# Reading a nanobody interface, swap by swap

The target is a nuclear receptor domain-containing protein from Thelazia callipaeda, possibly just one domain of it.

Target sequence: MVKKLCKICKRKATGRHYGVESCEACKCFFRRVAKSRVKYYCQNGGSCKIDLDKRSSCQACRFNLCIDAGMTFLRK

Starting nanobody (VHH): QVQLQESGGGLVQAGGSLRLSCAASERIARDYVMGWFRQGPGKEREFAAAINWATGQTYYADSVKGRFTISRDNDKNTVYLQMNSLKPDDTAVYYCAAVSVLRIENPDDPSQWDYWGQGTQVTVSS

This is the structural model for those sequences.
């Protein structure tokens, strides 16, 4: 099988999660944010670069990347 | 709280076309799915079409696939349903609906949709 990159963070994908080729970190992030009732807001204009090796990744921008990549609980 | 208003319904001859519009009162968040349901005389409300707001991915019921096209205009905060090759069986009240992608797994299930319009009547005469 051809190895693929996470559509959100560009690390190695581990499979298709919520309809998107993605890594475990982004899978777990999306599920956690989706079940939370807390909305996140970007403090820096909504275009933050997401680097999972850094502590201060913007949660709002990471979530929006998940959505823009097509993550959803919707079944085909 | 978002409010949805449908328009564009009316009477049309079989084989004709009609375009429905659904305007939202607030900017539709990117994590939303917008959709159309319909309810014919004596029938239960049934799914027709849906569109993922962020990606533009579309979903159709088998009964309308190939004849109906759902689309969106982000700038106008509006969803459209272009209905072609209409049949008398398409006669129904058509409802616009909305829900977050985070809350929906099966678009066919009306109970999973959070927001509803008032509906617009489409009548297809033979």
């Amino acid at each position: 099988m051809v190895k693929k990159l996470c559509k959100i963070c560009k690390r190695k994908a581990t499979g298709r999660h919520y309809g998107v080729e993605s890594c475990e970190a982004c899978k777990c992030f999306f599920r956690r944010v989706a079940k939370s009732r807390v909305k996140y807001y970007c403090q820096n204009g909504g275009s933050c670069k997401i680097d999972l090796d850094k502590r201060s990744s913007c949660q709002a921008c990471r979530f929006n990347l998940c959505i823009d990549a097509g993550m959803t609980f919707l079944r085909k | 709280q978002v409010q949805l208003q449908e328009s564009g319904g009316g009477l049309v001859q079989a084989g004709g076309s009609l375009r429905l519009s659904c305007a939202a009162s607030e900017r539709i968040a990117r994590d939303y799915v917008m959709g159309w349901f319909r309810q014919g005389p004596g029938k239960e409300r049934e799914f027709a079409a849906a569109i993922n707001w962020a990606t533009g991915q579309t979903y159709y019921a088998d009964s309308v696939k190939g004849r109906f096209t759902i689309s969106r205009d982000n700038d106008k905060n509006t969803v459209y349903l272009q209905m072609n090759s209409l049949k008398p069986d398409d006669t129904a009240v058509y409802y616009c609906a909305a829900v977050s992608v985070l809350r929906i797994e099966n678009p066919d299930d009306p109970s999973q949709w959070d927001y509803w319009g008032q509906g617009t009547q489409v009548t297809v005469s033979s």

The site on the target combines helical residues (F30, A34, K35, F63, N64, I67 and D68) with loop residues (S36, R37 and the tail from G70 to K76). The binder's CDR1 starts against the helix bearing I67, and CDR3 runs alongside the tail. Numbering is sequential along each chain and follows no antibody scheme.

All structures and effects here come from comparing computed models of the complex, and nothing is measured. Each trial alters the best design so far, called the parent. Swapped residues always belong to the binder.

## Trial 1: L102→A + E105→D

Both positions lie in CDR3. L102 rests against the target's F30, A34, F63 and F73, while E105 touches F73 and forms a backbone-to-backbone hydrogen bond with R75.

The calculation finds little difference, and the parent stays. A102 keeps only A34 but gains a backbone hydrogen bond to target K35. D105 keeps F73 and loses the bond to R75. Leucine's broad hydrophobic contact appears dispensable, though the two swaps could offset each other.

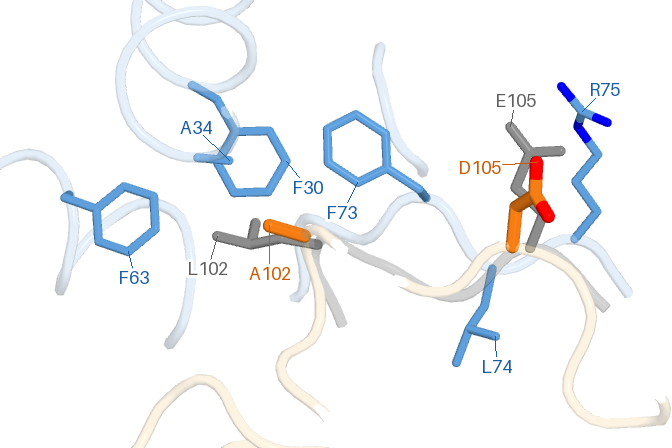
L102→A + E105→D near target F30, A34, F63, F73 and R75, with old side chains gray, new ones orange and target residues blue. The close-ups each come from a single predicted structure, whose polar contacts are dashed; the description keeps to bonds found in a majority of the models.

## Trial 2: Y59→A + I104→T

Y59 in CDR2 and I104 in CDR3 both lean on target L74, and I104 also hydrogen-bonds to it through the backbone.

The pair is predicted to impair binding severely and is dropped. No reliable bound arrangement emerges. Stripping nonpolar surface from around L74 is a plausible cause, but neither swap can be blamed individually.

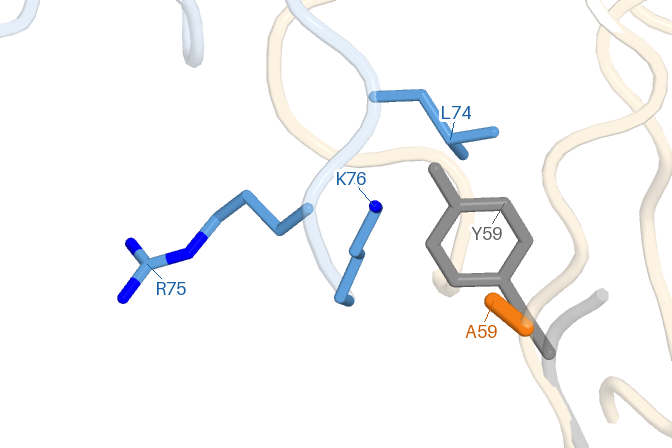
Y59→A beside target L74, R75 and K76.

## Trial 3: R30→Y

R30 in CDR1 lies against target N64, I67 and D68, making a salt bridge with D68.

The calculation disfavors tyrosine, so arginine stays. The variant's position on the target is uncertain. Tyrosine offers a surface for packing but no positive charge, which suggests that the salt bridge matters.

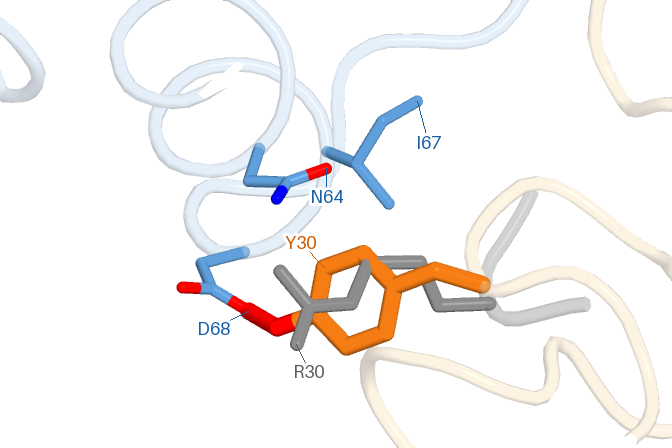
R30→Y beside target N64, I67 and D68.

## Trial 4: Q57→S

Q57 in CDR2 has no consistent contact with the target.

Predicted binding is essentially unchanged, and the swap is not kept. Serine makes no lasting contact either, so shortening this polar side chain seems to cost little in this parent.

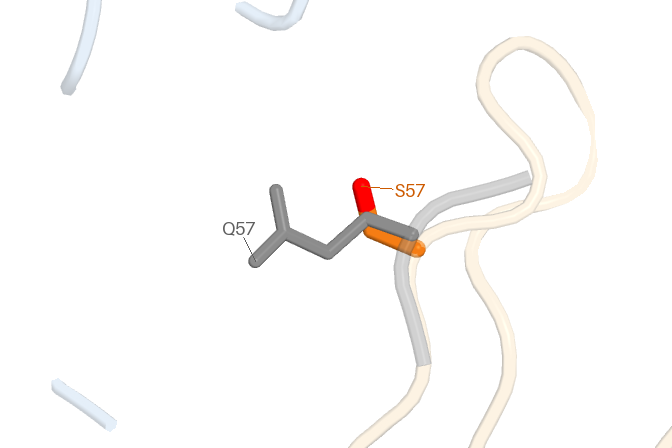
Q57→S, with no target residue close enough to draw.

## Trial 5: Y59→R + L102→G

Y59 touches target L74, and L102 meets the hydrophobic patch of target F30, A34, F63 and F73.

Together the swaps are predicted to improve binding, and this design becomes the parent. R59 lies against L74 and K76 and hydrogen-bonds to the backbone of R75 and K76. G102 only grazes A34, K35 and F73. Arginine can pack with its stem while its tip reaches backbone oxygens, and glycine may let CDR3 settle differently. The trial cannot divide the credit.

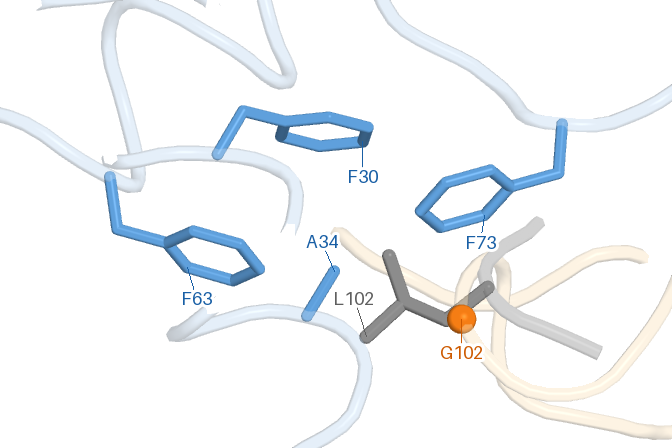
L102→G near target F30, A34, F63 and F73.

## Trial 6: A29→P

A29 precedes R30 in CDR1 and does not regularly meet the target.

The calculation is indifferent, and alanine remains. Proline also stays clear of the target, and the loop apparently accommodates its restricted backbone.

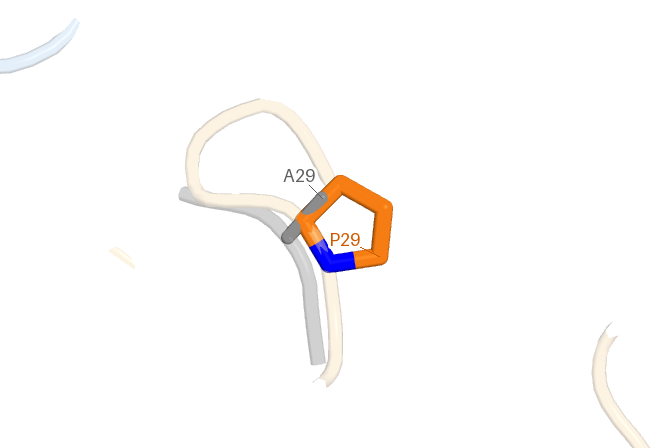
A29→P, with no target residue near enough to show.

## Trial 7: V33→S

The binder's V33, in CDR1, only brushes target L74.

Serine is strongly disfavored by the calculation and is discarded. The model cannot place this variant with confidence. So slight a contact hardly explains the loss, but valine may support the neighboring binder loops in a way a small polar residue cannot.

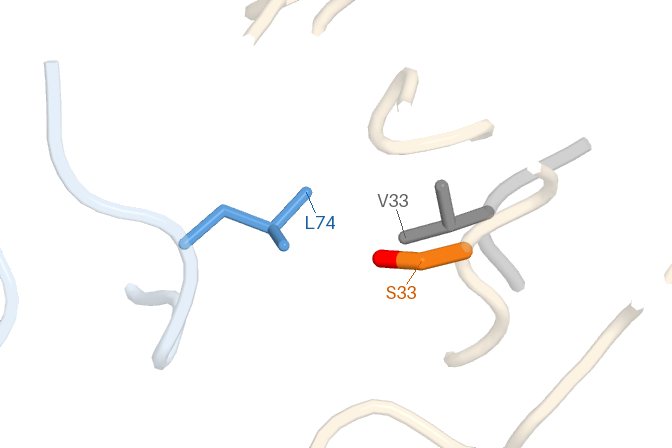
V33→S beside target L74.

## Trial 8: G102→M

G102 makes glancing contact with target A34, K35 and F73.

Methionine is predicted to impair binding sharply, so glycine stays. No dependable complex is modelled. Bulk alone is an incomplete explanation, since leucine sits here in the starting design. Methionine's longer shape may fit poorly, or the present parent may leave less room.

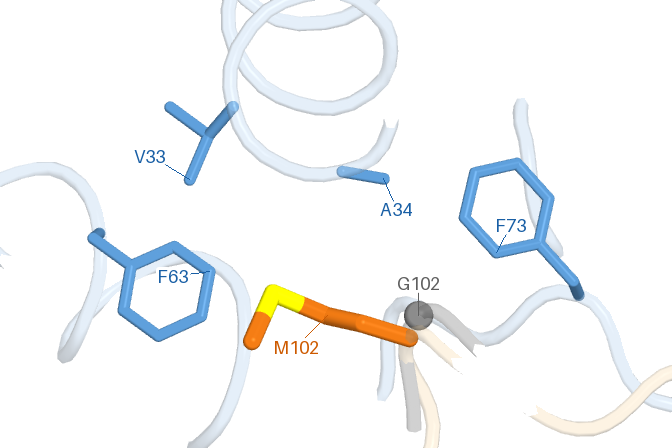
G102→M near target V33, A34, F63 and F73.

## Trial 9: R30→H + D31→Q

R30 pairs with target D68 and touches N64 and I67. Its CDR1 neighbor D31 now rests on target F63 and I67.

The calculation heavily disfavors the combination, which is set aside. Its docking is unresolved. Histidine is shorter than arginine and mostly uncharged, so a lost salt bridge would fit trial 3, although D31→Q may contribute.

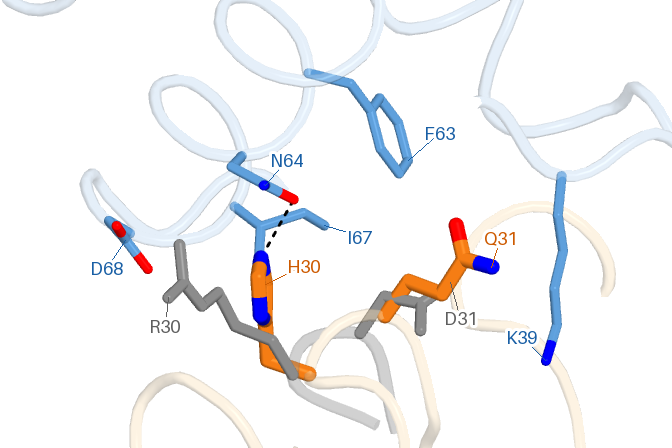
R30→H + D31→Q near target K39, F63, N64, I67 and D68.

## Trial 10: P107→I + D108→M

In CDR3, P107 sits against target L74, while D108 has no persistent target partner.

Predicted binding falls steeply, and the parent is retained. No convincing placement is found. Losing proline's rigidity could disturb the loop, as could replacing an acid with a hydrophobic residue near a basic tail. These effects are not separated here.

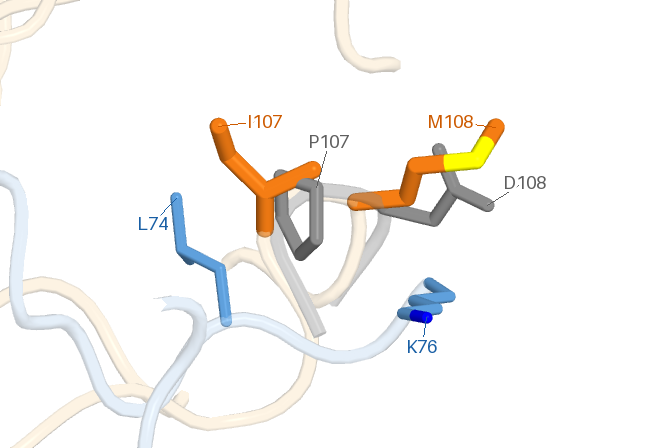
P107→I + D108→M near target L74 and K76.

## Trial 11: R30→Y + D114→Y

R30 supplies the salt bridge to target D68, whereas D114, late in CDR3, has no regular target contact.

This pair is predicted to impair binding greatly and is not adopted. The model settles on no clear arrangement. R30→Y is already disfavored alone in trial 3, but that parent differs, so the larger loss cannot be assigned to D114→Y.

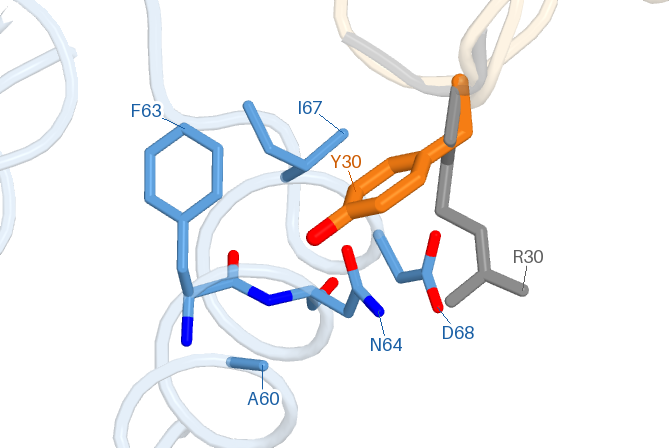
R30→Y near target F63, N64, I67 and D68, with the variant laid onto the parent's pose.

## Trial 12: E105→M

E105 lies against target F73, and its backbone hydrogen-bonds with that of R75.

Methionine is disfavored by a wide margin in the calculation, and glutamate stays. The variant has no trustworthy bound structure. Methionine could in principle make both contacts, so they do not explain the result. The tolerance of aspartate in trial 1 hints that negative charge suits this basic neighborhood.

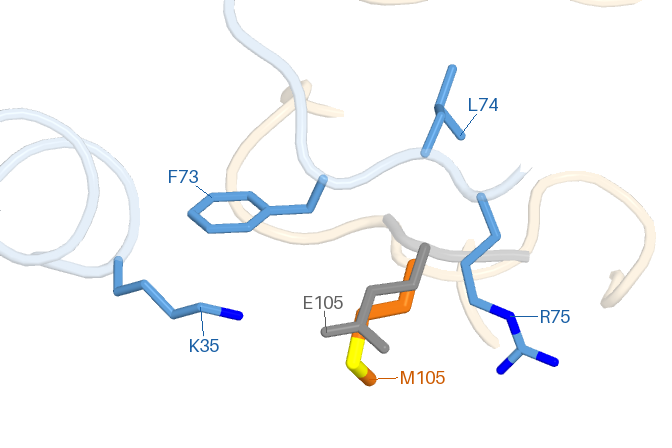
E105→M near target K35, F73, L74 and R75, with the variant overlaid on the parent's pose.

## Trial 13: R59→T

R59 touches target L74 and K76 and hydrogen-bonds to the backbone of R75 and K76.

The calculation rates the two designs about equally, and arginine is kept. T59 has no sustained target contact. Elsewhere, binder R30 loses its contact with I67, and binder R103 no longer sits near the like-charged target R37. Relief of that repulsion might offset the losses. Either way, R59's hydrogen bonds do not appear essential.

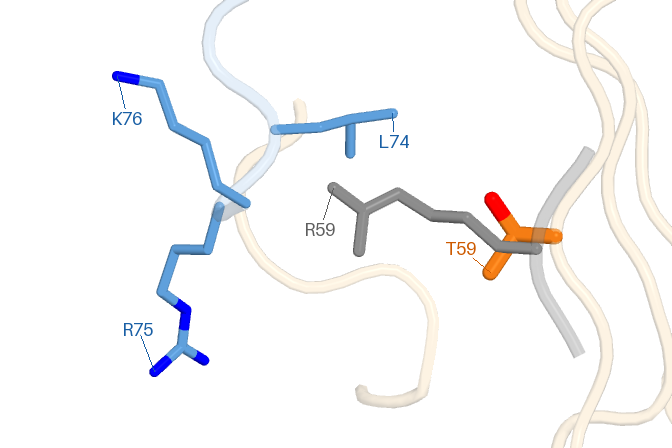
R59→T beside target L74, R75 and K76.

## Trial 14: A54→L

A54 in CDR2 nestles against target I67.

Leucine is predicted to impair binding drastically and goes no further. Where the variant would sit is unclear. The likely problem is crowding: a methyl group already reaches the helix, and a larger side chain may push it away.

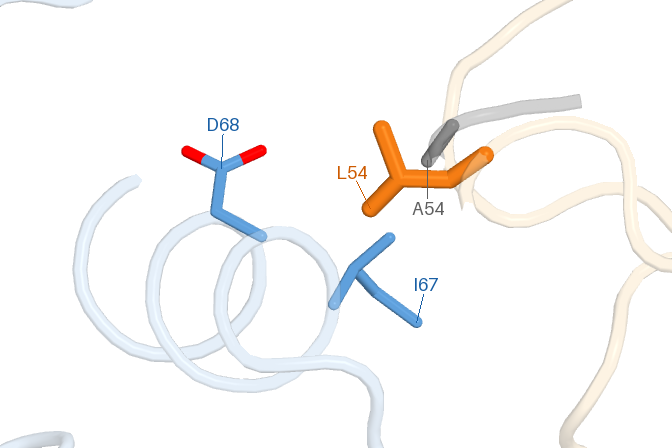
A54→L beside target I67 and D68.

## Trial 15: E105→L

The parent's E105 again offers contact with target F73 and a backbone bond to R75.

The calculation strongly disfavors leucine, leaving the parent in place. No well-defined complex results. With two differently shaped hydrophobic residues faring alike, a preference for an acid, or at least a polar residue, looks more likely.

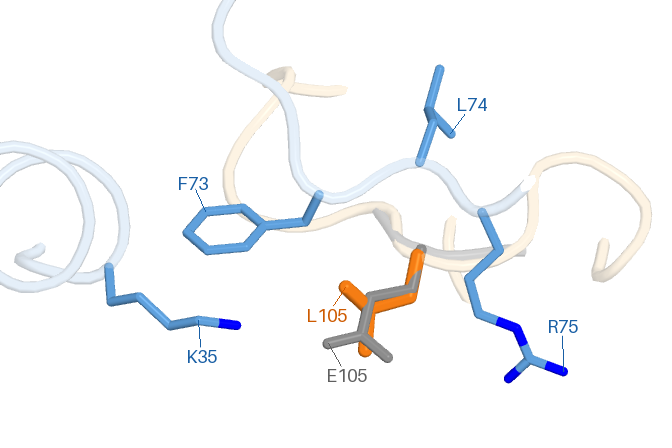
E105→L near target K35, F73, L74 and R75, with the variant placed on the parent's pose.

## Trial 16: D114→E

D114 in CDR3 has no stable contact with the target.

The longer acid is favored by the calculation and joins the parent. E114 makes no stable contact either, so the contacts do not explain the gain. A longer-range attraction to target R37 or a change in loop shape is possible.

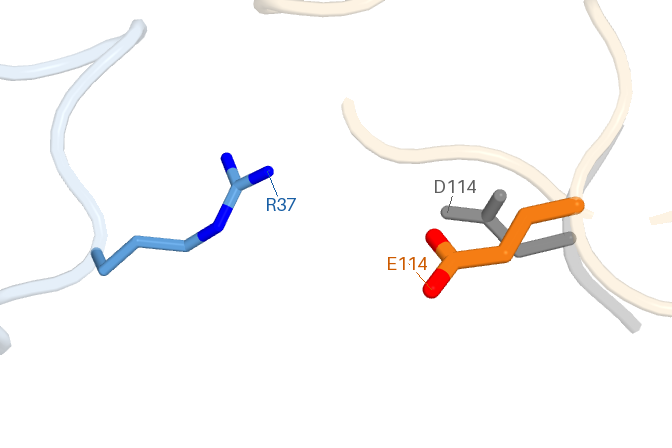
D114→E near target R37.

## Trial 17: D31→K + P107→E

D31 in CDR1 touches target F63 and I67, and P107 in CDR3 touches target L74.

The two swaps are predicted to impair binding and are not carried forward. K31 keeps I67 but loses F63, while E107 still meets L74. Binder R59 also loses its hydrogen bond to R75, and binder V101 its contact with T72. Lysine may be unwelcome near target K39, or removing proline may loosen CDR3.

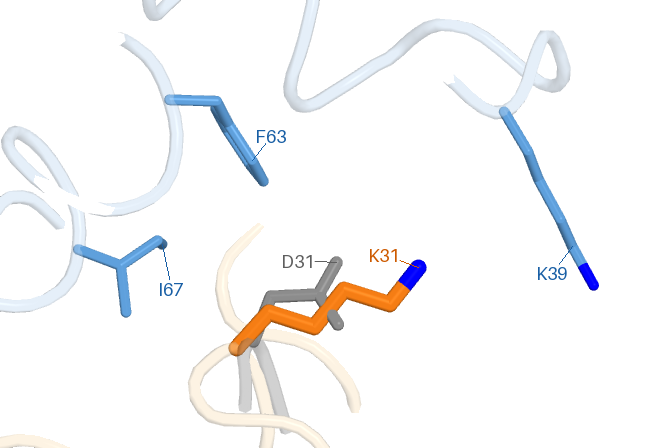
D31→K near target K39, F63 and I67.

## Trial 18: N52→T

N52 in CDR2 has no enduring contact with the target.

Threonine is predicted to improve binding, and the swap is kept. T52 only skims target L74, but binder T55 now rests on D68 and binder Q57 hydrogen-bonds to the backbone of G70. The branched side chain may help by repositioning CDR2 so that its neighbors engage.

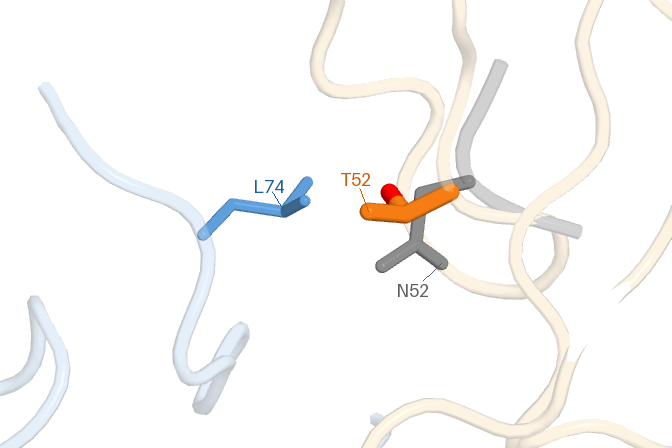
N52→T beside target L74.

## The resulting design

The best design overall carries N52→T + Y59→R + L102→G + D114→E. The calculation favors it greatly over the start, though confidence in its interface is only moderate.

Final sequence: QVQLQESGGGLVQAGGSLRLSCAASERIARDYVMGWFRQGPGKEREFAAAITWATGQTRYADSVKGRFTISRDNDKNTVYLQMNSLKPDDTAVYYCAAVSVGRIENPDDPSQWEYWGQGTQVTVSS

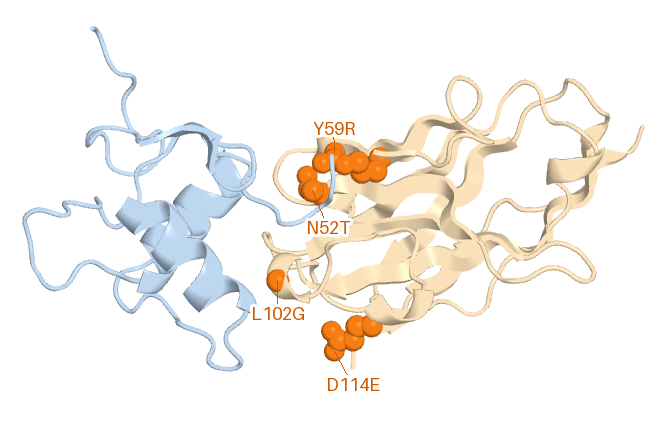
The whole final complex, with the target pale blue, the binder pale orange and side chains that differ from the start as orange spheres.

## What this target wants

On the target's helix, the predictions favor binder R30 for its salt bridge with D68, with D31 against F63 and I67 and a small residue at binder position 54. Threonine is preferred to asparagine at 52, apparently helping T55 and Q57 reach the target.

Along the target's tail, the favored design surrounds L74 with binder I104, P107 and the stem of R59, although threonine also serves at 59. Binder E105 touches F73 and joins N106 and D108 in engaging R75, with D108 forming a salt bridge. Binder V101 meets target F30 and T72, while G102 and R103 hydrogen-bond with K35. Away from firm contacts, the predictions favor valine at binder position 33 and glutamate at 114.

The swaps to avoid, by these predictions, are tyrosine at binder position 30, serine at 33, leucine at 54, methionine at 102, and methionine or leucine at 105. Changes to D31, I104, P107 and D108 are disfavored only as parts of pairs, so their individual roles are less certain. Overall, the predictions favor close fit and well-placed charges over added hydrophobic bulk.